Mutating a minibinder against a CsgH-like protein

The target is a CsgH-like domain-containing protein from Hyphomicrobiales.

Target sequence: MSGLRTTFVTGFAIAVAVFLNCTRAQLSSAAEPTMAIGCQIRVTPQNDMLRLEAVANGRASATGTYRFEILKQSSTGTSQNVQSGAFTLDADRDAILTTVVLDGSARGHYRARLTLDSKEFGSVSCVSP

Starting binder sequence: MLKKVKIKLPDQETEQLYDSNYKVKLFYDKKKRKLRLEIYSKDGKLIGKVEIRLPSPDEDFTLEEEE

This is the structural model for those sequences.
Amino acid sequence: MSGLRTTFVTGFAIAVAVFLNCTRAQLSSAAEPTMAIGCQIRVTPQNDMLRLEAVANGRASATGTYRFEILKQSSTGTSQNVQSGAFTLDADRDAILTTVVLDGSARGHYRARLTLDSKEFGSVSCVSP
Amino acid sequence: MLKKVKIKLPDQETEQLYDSNYKVKLFYDKKKRKLRLEIYSKDGKLIGKVEIRLPSPDEDFTLEEEE
Repeated sequence: MSGLRTTFVTGFAIAVAVFLNCTRAQLSSAAEPTMAIGCQIRVTPQNDMLRLEAVANGRASATGTYRFEILKQSSTGTSQNVQSGAFTLDADRDAILTTVVLDGSARGHYRARLTLDSKEFGSVSCVSP
Repeated sequence: MLKKVKIKLPDQETEQLYDSNYKVKLFYDKKKRKLRLEIYSKDGKLIGKVEIRLPSPDEDFTLEEEE
């Protein structure tokens, strides 16, 4: 029974420092204006073709402009597609902004970028692949 | 060698650069107010497609095509 009497440990000072660090992390999370909007490039096989959809989504309504850029360098040749325009996003609804279909040789041989520039939430961008 | 097609609408712009061996076809559906750009290989196979929405039910738009 002599070994159990030393269970009082003066570890309280260390616990206080850890507690302060957790509080700081919590404040950082609360300051984010939110990822209220997002972008997505949906890639779907379609027979021997490749369908790319430029999509805006999110929990908030937004308006702004988009730019959808695709560079393909494949066995059927080189192509570049640049599309831009206005978008309107309704809260909790996906908005398909534009659709591009490429031949199957583009699989693994393209790069796409979608950029949304919203008045309310600034810019977001996404790439495929 | 690349070939350029540029289509400019009041609230939308598209620019397409393609291999010069490709054929580009533009379809205008006035009733649906849609333009469709289709790209074909030299042997007639469809290799790309872009659908363009017109800005309004009006016919107020300008198309510029590479000659």

All structures and binding effects here are computed, not measured, and may be mistaken.

1. Binder E15, in strand 2, shares backbone hydrogen bonding with target V82, while V50, in strand 5, rests against target V100. How does E15D/V50M compare with the starting sequence, our first working design? The prediction is about even, so neither mutation is kept. D15 preserves the acid and the backbone bond. M50 reaches target Q83 as well as V100, but binder L2 leaves target T78, perhaps offsetting the gain.

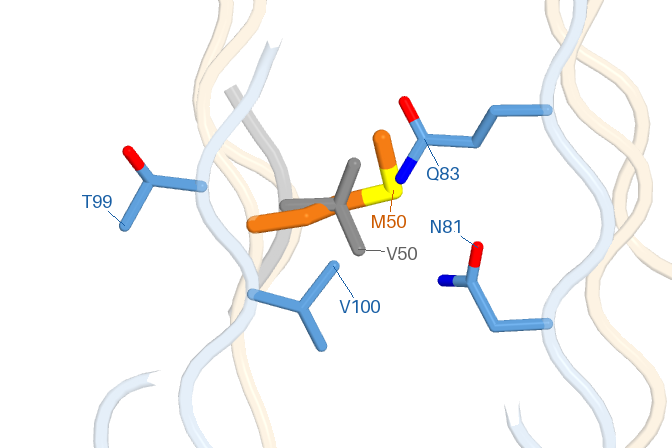
V50M beside target N81, Q83, T99 and V100, with the old side chain gray, the new one orange and target residues blue. Here and below, any dashes link polar atoms that lie close in one sampled model; a bond that most other predictions lack is treated as absent in the text.

2. Binder E15 and D19, both in strand 2, pair through their backbones with target V82 and T78. What does E15G/D19E do? This design is expected to be a much weaker binder, and it has no reliable placement on the target. Flexible glycine may loosen the strand, although D19E could also contribute.

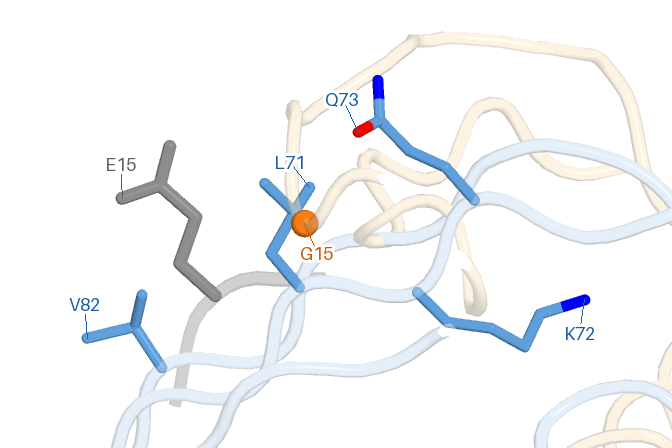
E15G laid onto the earlier pose, near target L71, K72, Q73 and V82.

3. What about E15Y/Y18D, which replaces the partner of target V82 and a strand 2 tyrosine that only grazes target T78 and S79? It comes out far behind in the prediction, with no convincing binding mode. Aspartate favors strands less than tyrosine does, so Y18D may unsettle the pairing, but the two mutations cannot be separated.

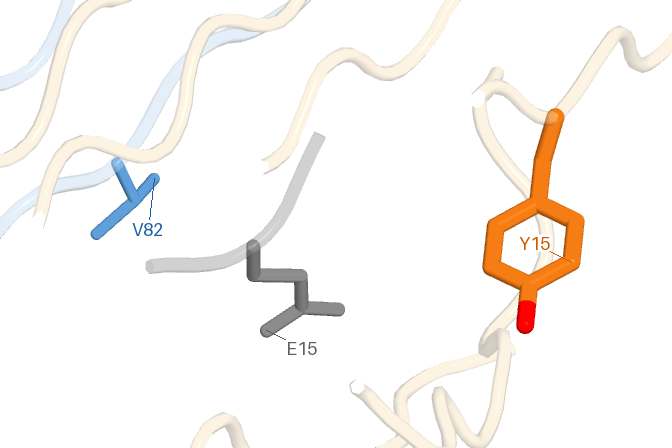
E15Y laid onto the earlier pose, next to target V82.

4. Binder L46, in a loop, brushes target M49, and I47, in strand 5, meets target D103 through both backbone bonding and packing. How does L46I/I47F fare? It scores level with the working design and is set aside. I46 sits more closely against M49, and F47 keeps the backbone bond while shifting its packing to target K72, T78 and S79. Binder Y22 loses its packing with target T76, so the ring may simply trade contacts.

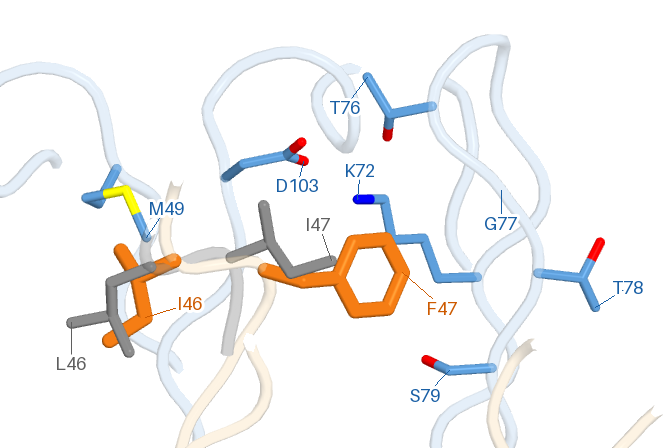
I47F and L46I among target M49, K72, T76, G77, T78, S79 and D103.

5. Binder E13, in strand 2, is backbone-bonded to target S84, and E51, in strand 5, skims target T98 and T99. What follows from E13I/E51S? The calculation strongly disfavors it and finds no dependable pose. Both side chains could still permit backbone bonding, so the contacts offer no explanation, though losing the acids may matter.

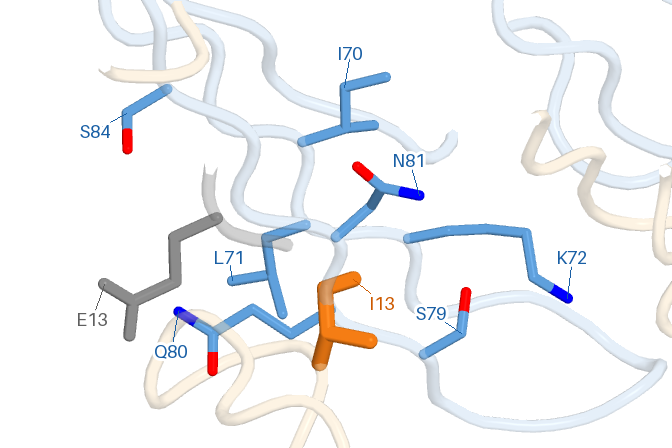
E13I laid onto the earlier pose, with target K72, S79, Q80, N81 and S84 among the residues drawn.

6. Binder Y18 makes only glancing contact with target T78 and S79. What happens with Y18K alone? The design is predicted to bind much more weakly, and its position becomes uncertain. Since Y18D also appears in a poor design, the tyrosine probably supports strand 2 or the binder's fold in a way its light target contacts do not reveal.

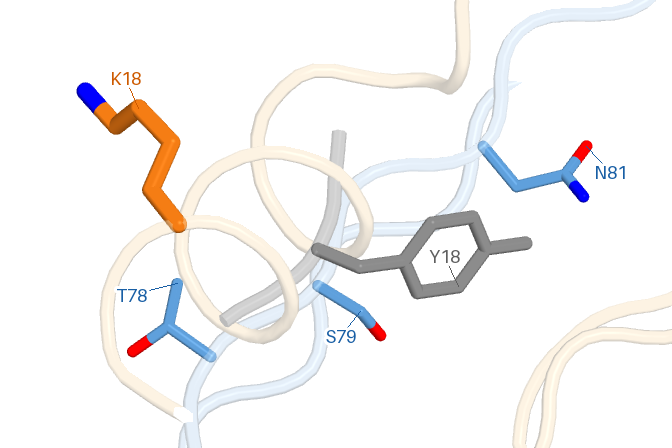
Y18K laid onto the earlier pose, near target T78, S79 and N81.

7. Binder E13 and D19 bond with the backbone of target S84 and T78. Where does E13K/D19L land? It scores far below the working design, without a trustworthy pose. Together the mutations make strand 2 considerably less negative, which may be unfavorable, but either could be responsible.

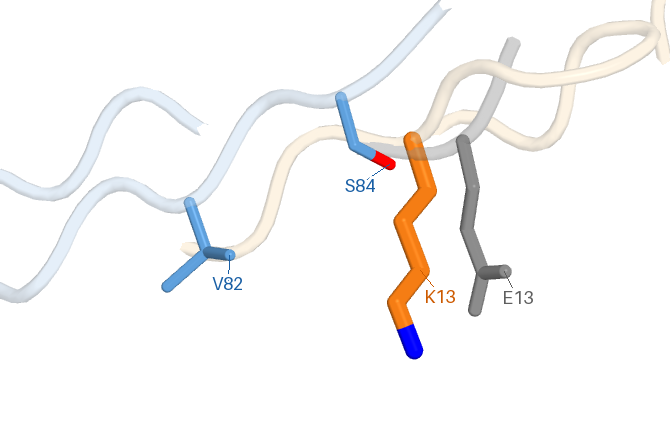
E13K with target V82 and S84.

8. What does D19P do by itself to the strand 2 position that pairs with target T78? The design comes out ahead in the prediction and becomes the working design. Proline, which has no backbone NH, loses that bond and only brushes T78. Binder Y22 loses some contact with target T76 and G77, while Q16 gains a hydrogen bond to the backbone of target Q80. The rigid ring may hold this end of the strand in a useful shape.

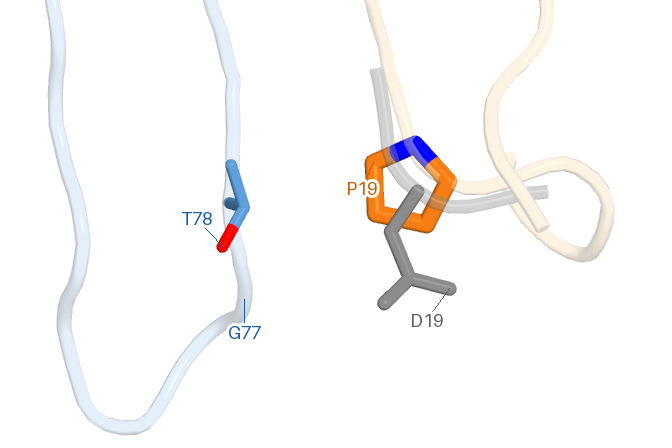
D19P beside target G77 and T78.

9. In this working design, the backbone of binder E51 bonds with target T98 and T99, and E15 still pairs with target V82. How does E15M/E51A compare? It is heavily disfavored by the calculation. M15 leans against V82 without the backbone bond, A51 merely grazes the threonines, and binder Q16 loses its bond to target Q80. Weakened pairing along both binder strands is the likely cost.

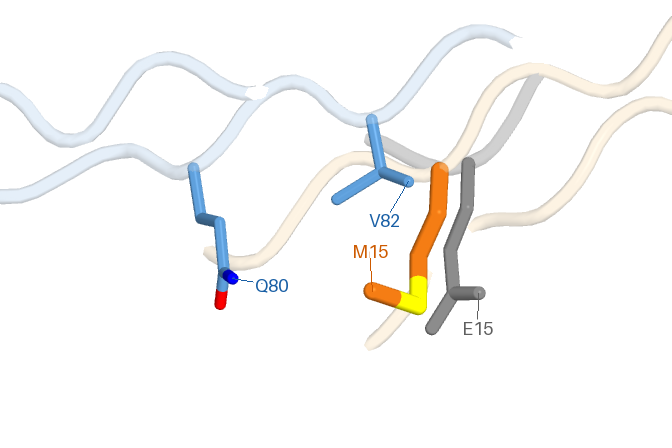
E15M with target Q80 and V82.

10. Binder V50 lies against target V100, whereas the terminal E67 has no lasting target contact. What comes of V50N/E67Y? A much weaker binder is expected. N50 hydrogen-bonds to target Q83 but gives up V100, and Y67 stays off the interface. Binder Y18 gains contact with target S79, while Q16 loses its bonds to target Q80 and N81. Asparagine may be too polar to cover V100, although an indirect effect of Y67 remains possible.

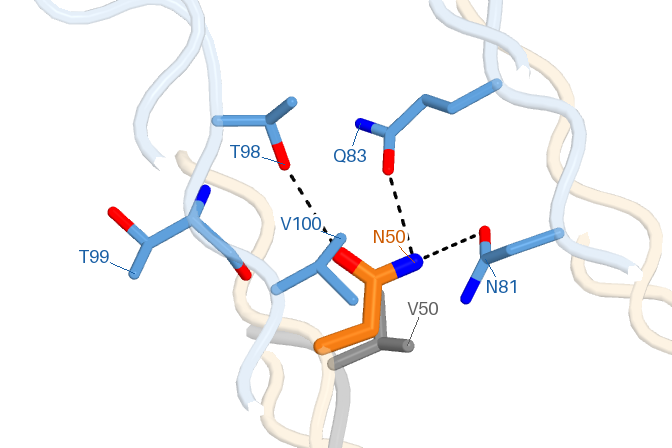
V50N among target N81, Q83, T98, T99 and V100.

11. Binder Q12, in strand 2, lightly touches target Y66, S84 and G85, and E51 bonds with target T98 and T99. What is the effect of Q12F/E51I? The design comes out behind in the prediction. F12 settles against Y66 and I51 keeps the T99 bond, but the binder shifts, losing the T98 bond and those from its Q16 to target Q80 and N81. The aromatic contact apparently cannot repay these losses.

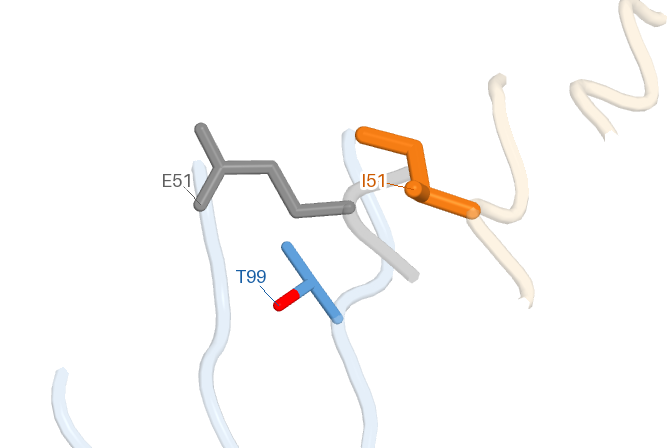
E51I next to target T99.

12. Binder L17, in strand 2, meets target Q80 with both a backbone bond and its side chain. How does L17V do? It is predicted to bind more weakly. Valine keeps the backbone bond but is probably too short to lie against Q80. Binder Q16 also loses its bond to Q80, and T14 switches from packing to hydrogen bonding with target Q83.

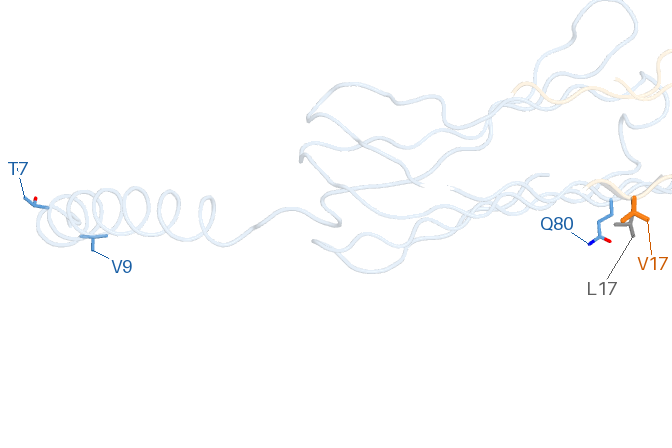
L17V with target T7, V9 and Q80.

13. Binder T14, in strand 2, rests against target Q83, and V50 against target V100. What does T14L/V50T bring? This design is predicted to bind more tightly, and both mutations join the working design. L14 keeps the Q83 contact with a larger nonpolar surface. T50, shaped much like valine, stays against V100, unlike asparagine, and adds a hydrogen bond to target N81. Either change could supply the gain.

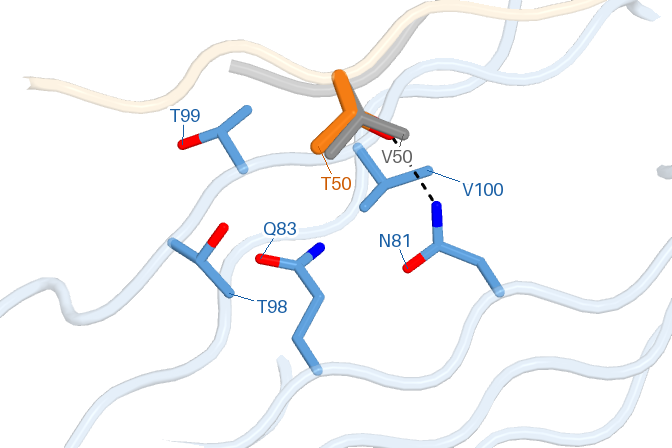
V50T among target N81, Q83, T98, T99 and V100.

14. Binder L17 bonds with and lies against target Q80, while R53, in strand 5, has no consistent target partner. How does L17I/R53P compare? The calculation has no real preference, so the working design stands. I17 keeps both kinds of contact, and P53 just brushes target L97. Isoleucine seems to have the reach that valine lacks.

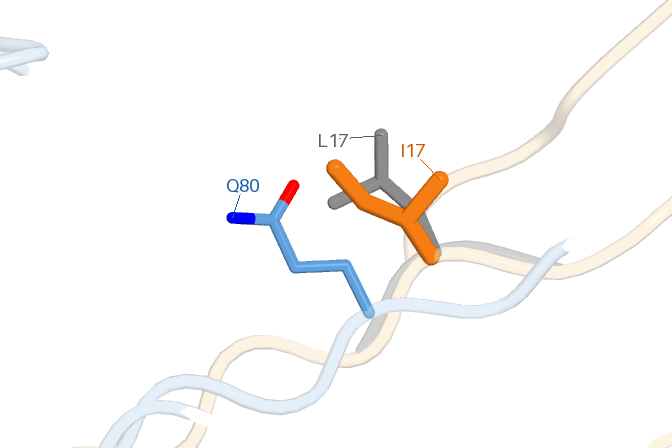
L17I beside target Q80, with the old binder laid onto the new pose.

15. Binder E13 pairs with target S84, and P19 grazes target T78. What results from E13S/P19Q? It scores far below the working design. The binder moves, neither new residue holds a target contact, and binder I47 leaves target T76. Changing both ends of the paired stretch may dislodge it, through loss of the acid, the proline's rigidity or both.

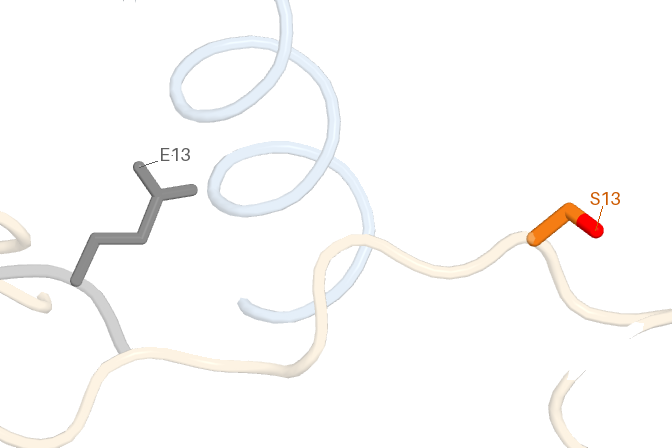
E13S, with the old binder laid onto the new pose and no target residue near enough to draw.

16. Neither binder S41, in a loop, nor E65, in strand 6, holds a steady contact with the target. What does S41N/E65V do? It is favored by the calculation and becomes the working design. N41 hydrogen-bonds to the backbone of target T76, and binder K45 settles against target T76 and D103. Binder Y22 and I47 lose contacts with T76, and Q16 loses packing with target N81. Asparagine's longer reach plausibly helps, though V65, still off the interface, might act through the fold.

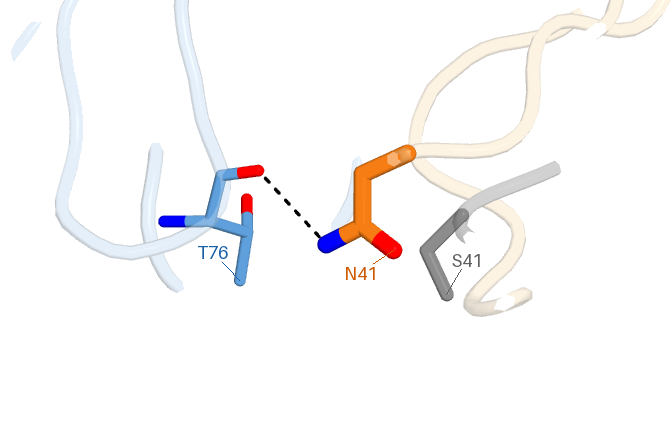
S41N next to target T76.

17. Binder Q12 skims target Y66, S84 and G85, and L17 now holds only its backbone bond with target Q80. How does Q12D/L17H fare? Predicted binding is about unchanged, and the mutations are not kept. D12 hydrogen-bonds to Y66, H17 adds packing to the Q80 bond, and the backbone of binder E51 gains bonds with target Q83, T98 and T99. Binder Q16 loses its bond to target N81, which may cancel these gains.

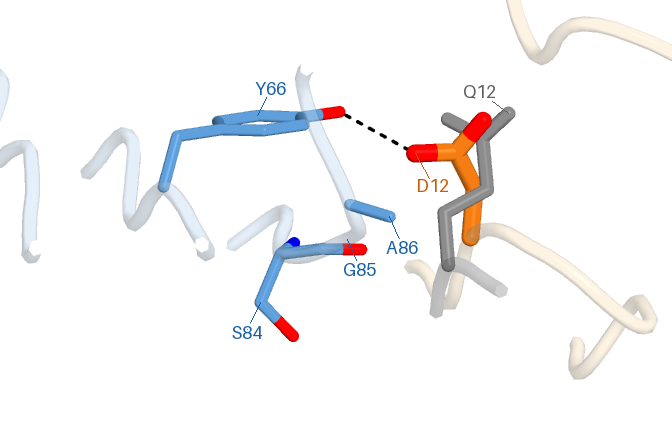
Q12D with target Y66, S84, G85 and A86, the old binder laid onto the new pose.

18. Binder E13 pairs with target S84, and Q16 hydrogen-bonds to target N81 and the backbone of Q80. What happens with E13L/Q16A? The design is expected to be a far weaker binder, has no credible pose and is dropped. Alanine cannot make glutamine's side-chain bonds, a likely cost, but every design that replaces E13 also does poorly.

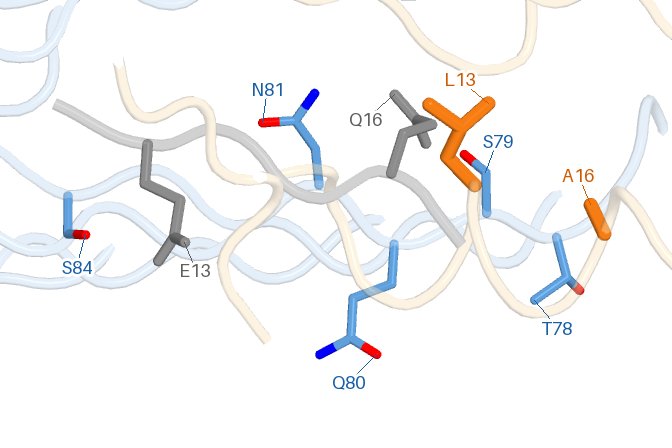
Q16A and E13L laid onto the earlier pose, with target T78, S79, Q80, N81 and S84.

The best overall is design 16, carrying T14L/D19P/S41N/V50T/E65V. It scores far above the start, and its interface is predicted with confidence.

Final binder sequence: MLKKVKIKLPDQELEQLYPSNYKVKLFYDKKKRKLRLEIYNKDGKLIGKTEIRLPSPDEDFTLEVEE

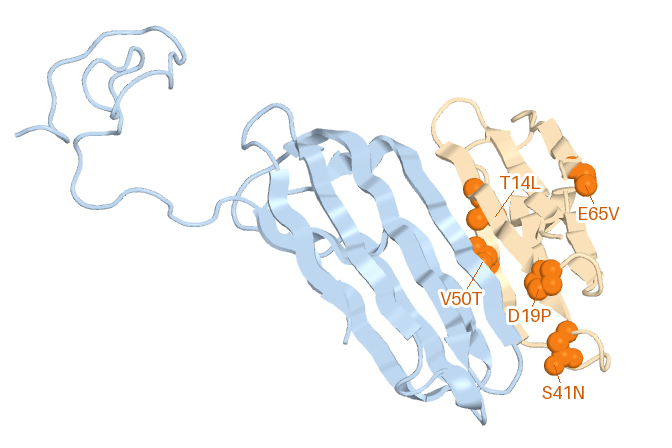
The final complex, with the target pale blue, the binder pale orange and side chains that differ from the start as orange spheres.

For this target, the predictions favor a binder that pairs backbones along two strands. Binder D11, E13, E15 and L17 bond with target A86, S84, V82 and Q80, while binder I47 and K49 bond with and lie against target D103 and V101. Nearby, binder L46 covers target M49 and K45 meets target T76 and D103.

The favored binder side chains are glutamine at 16 for bonding to target Q80 and N81, tyrosine at 18, proline at 19, and something larger than valine at 17. Leucine at 14 against target Q83, threonine at 50 bonding to target N81, and asparagine at 41 bonding to target T76 also look suitable, though each arrives with a second mutation.

The calculations argue against a charged residue at binder position 18 and valine at 17. Less certainly, because the evidence comes from paired mutations, they discourage removing the acid at 13, 15 or 51, or placing alanine at 16 or asparagine at 50. Extra contacts bring little predicted benefit when they displace existing ones.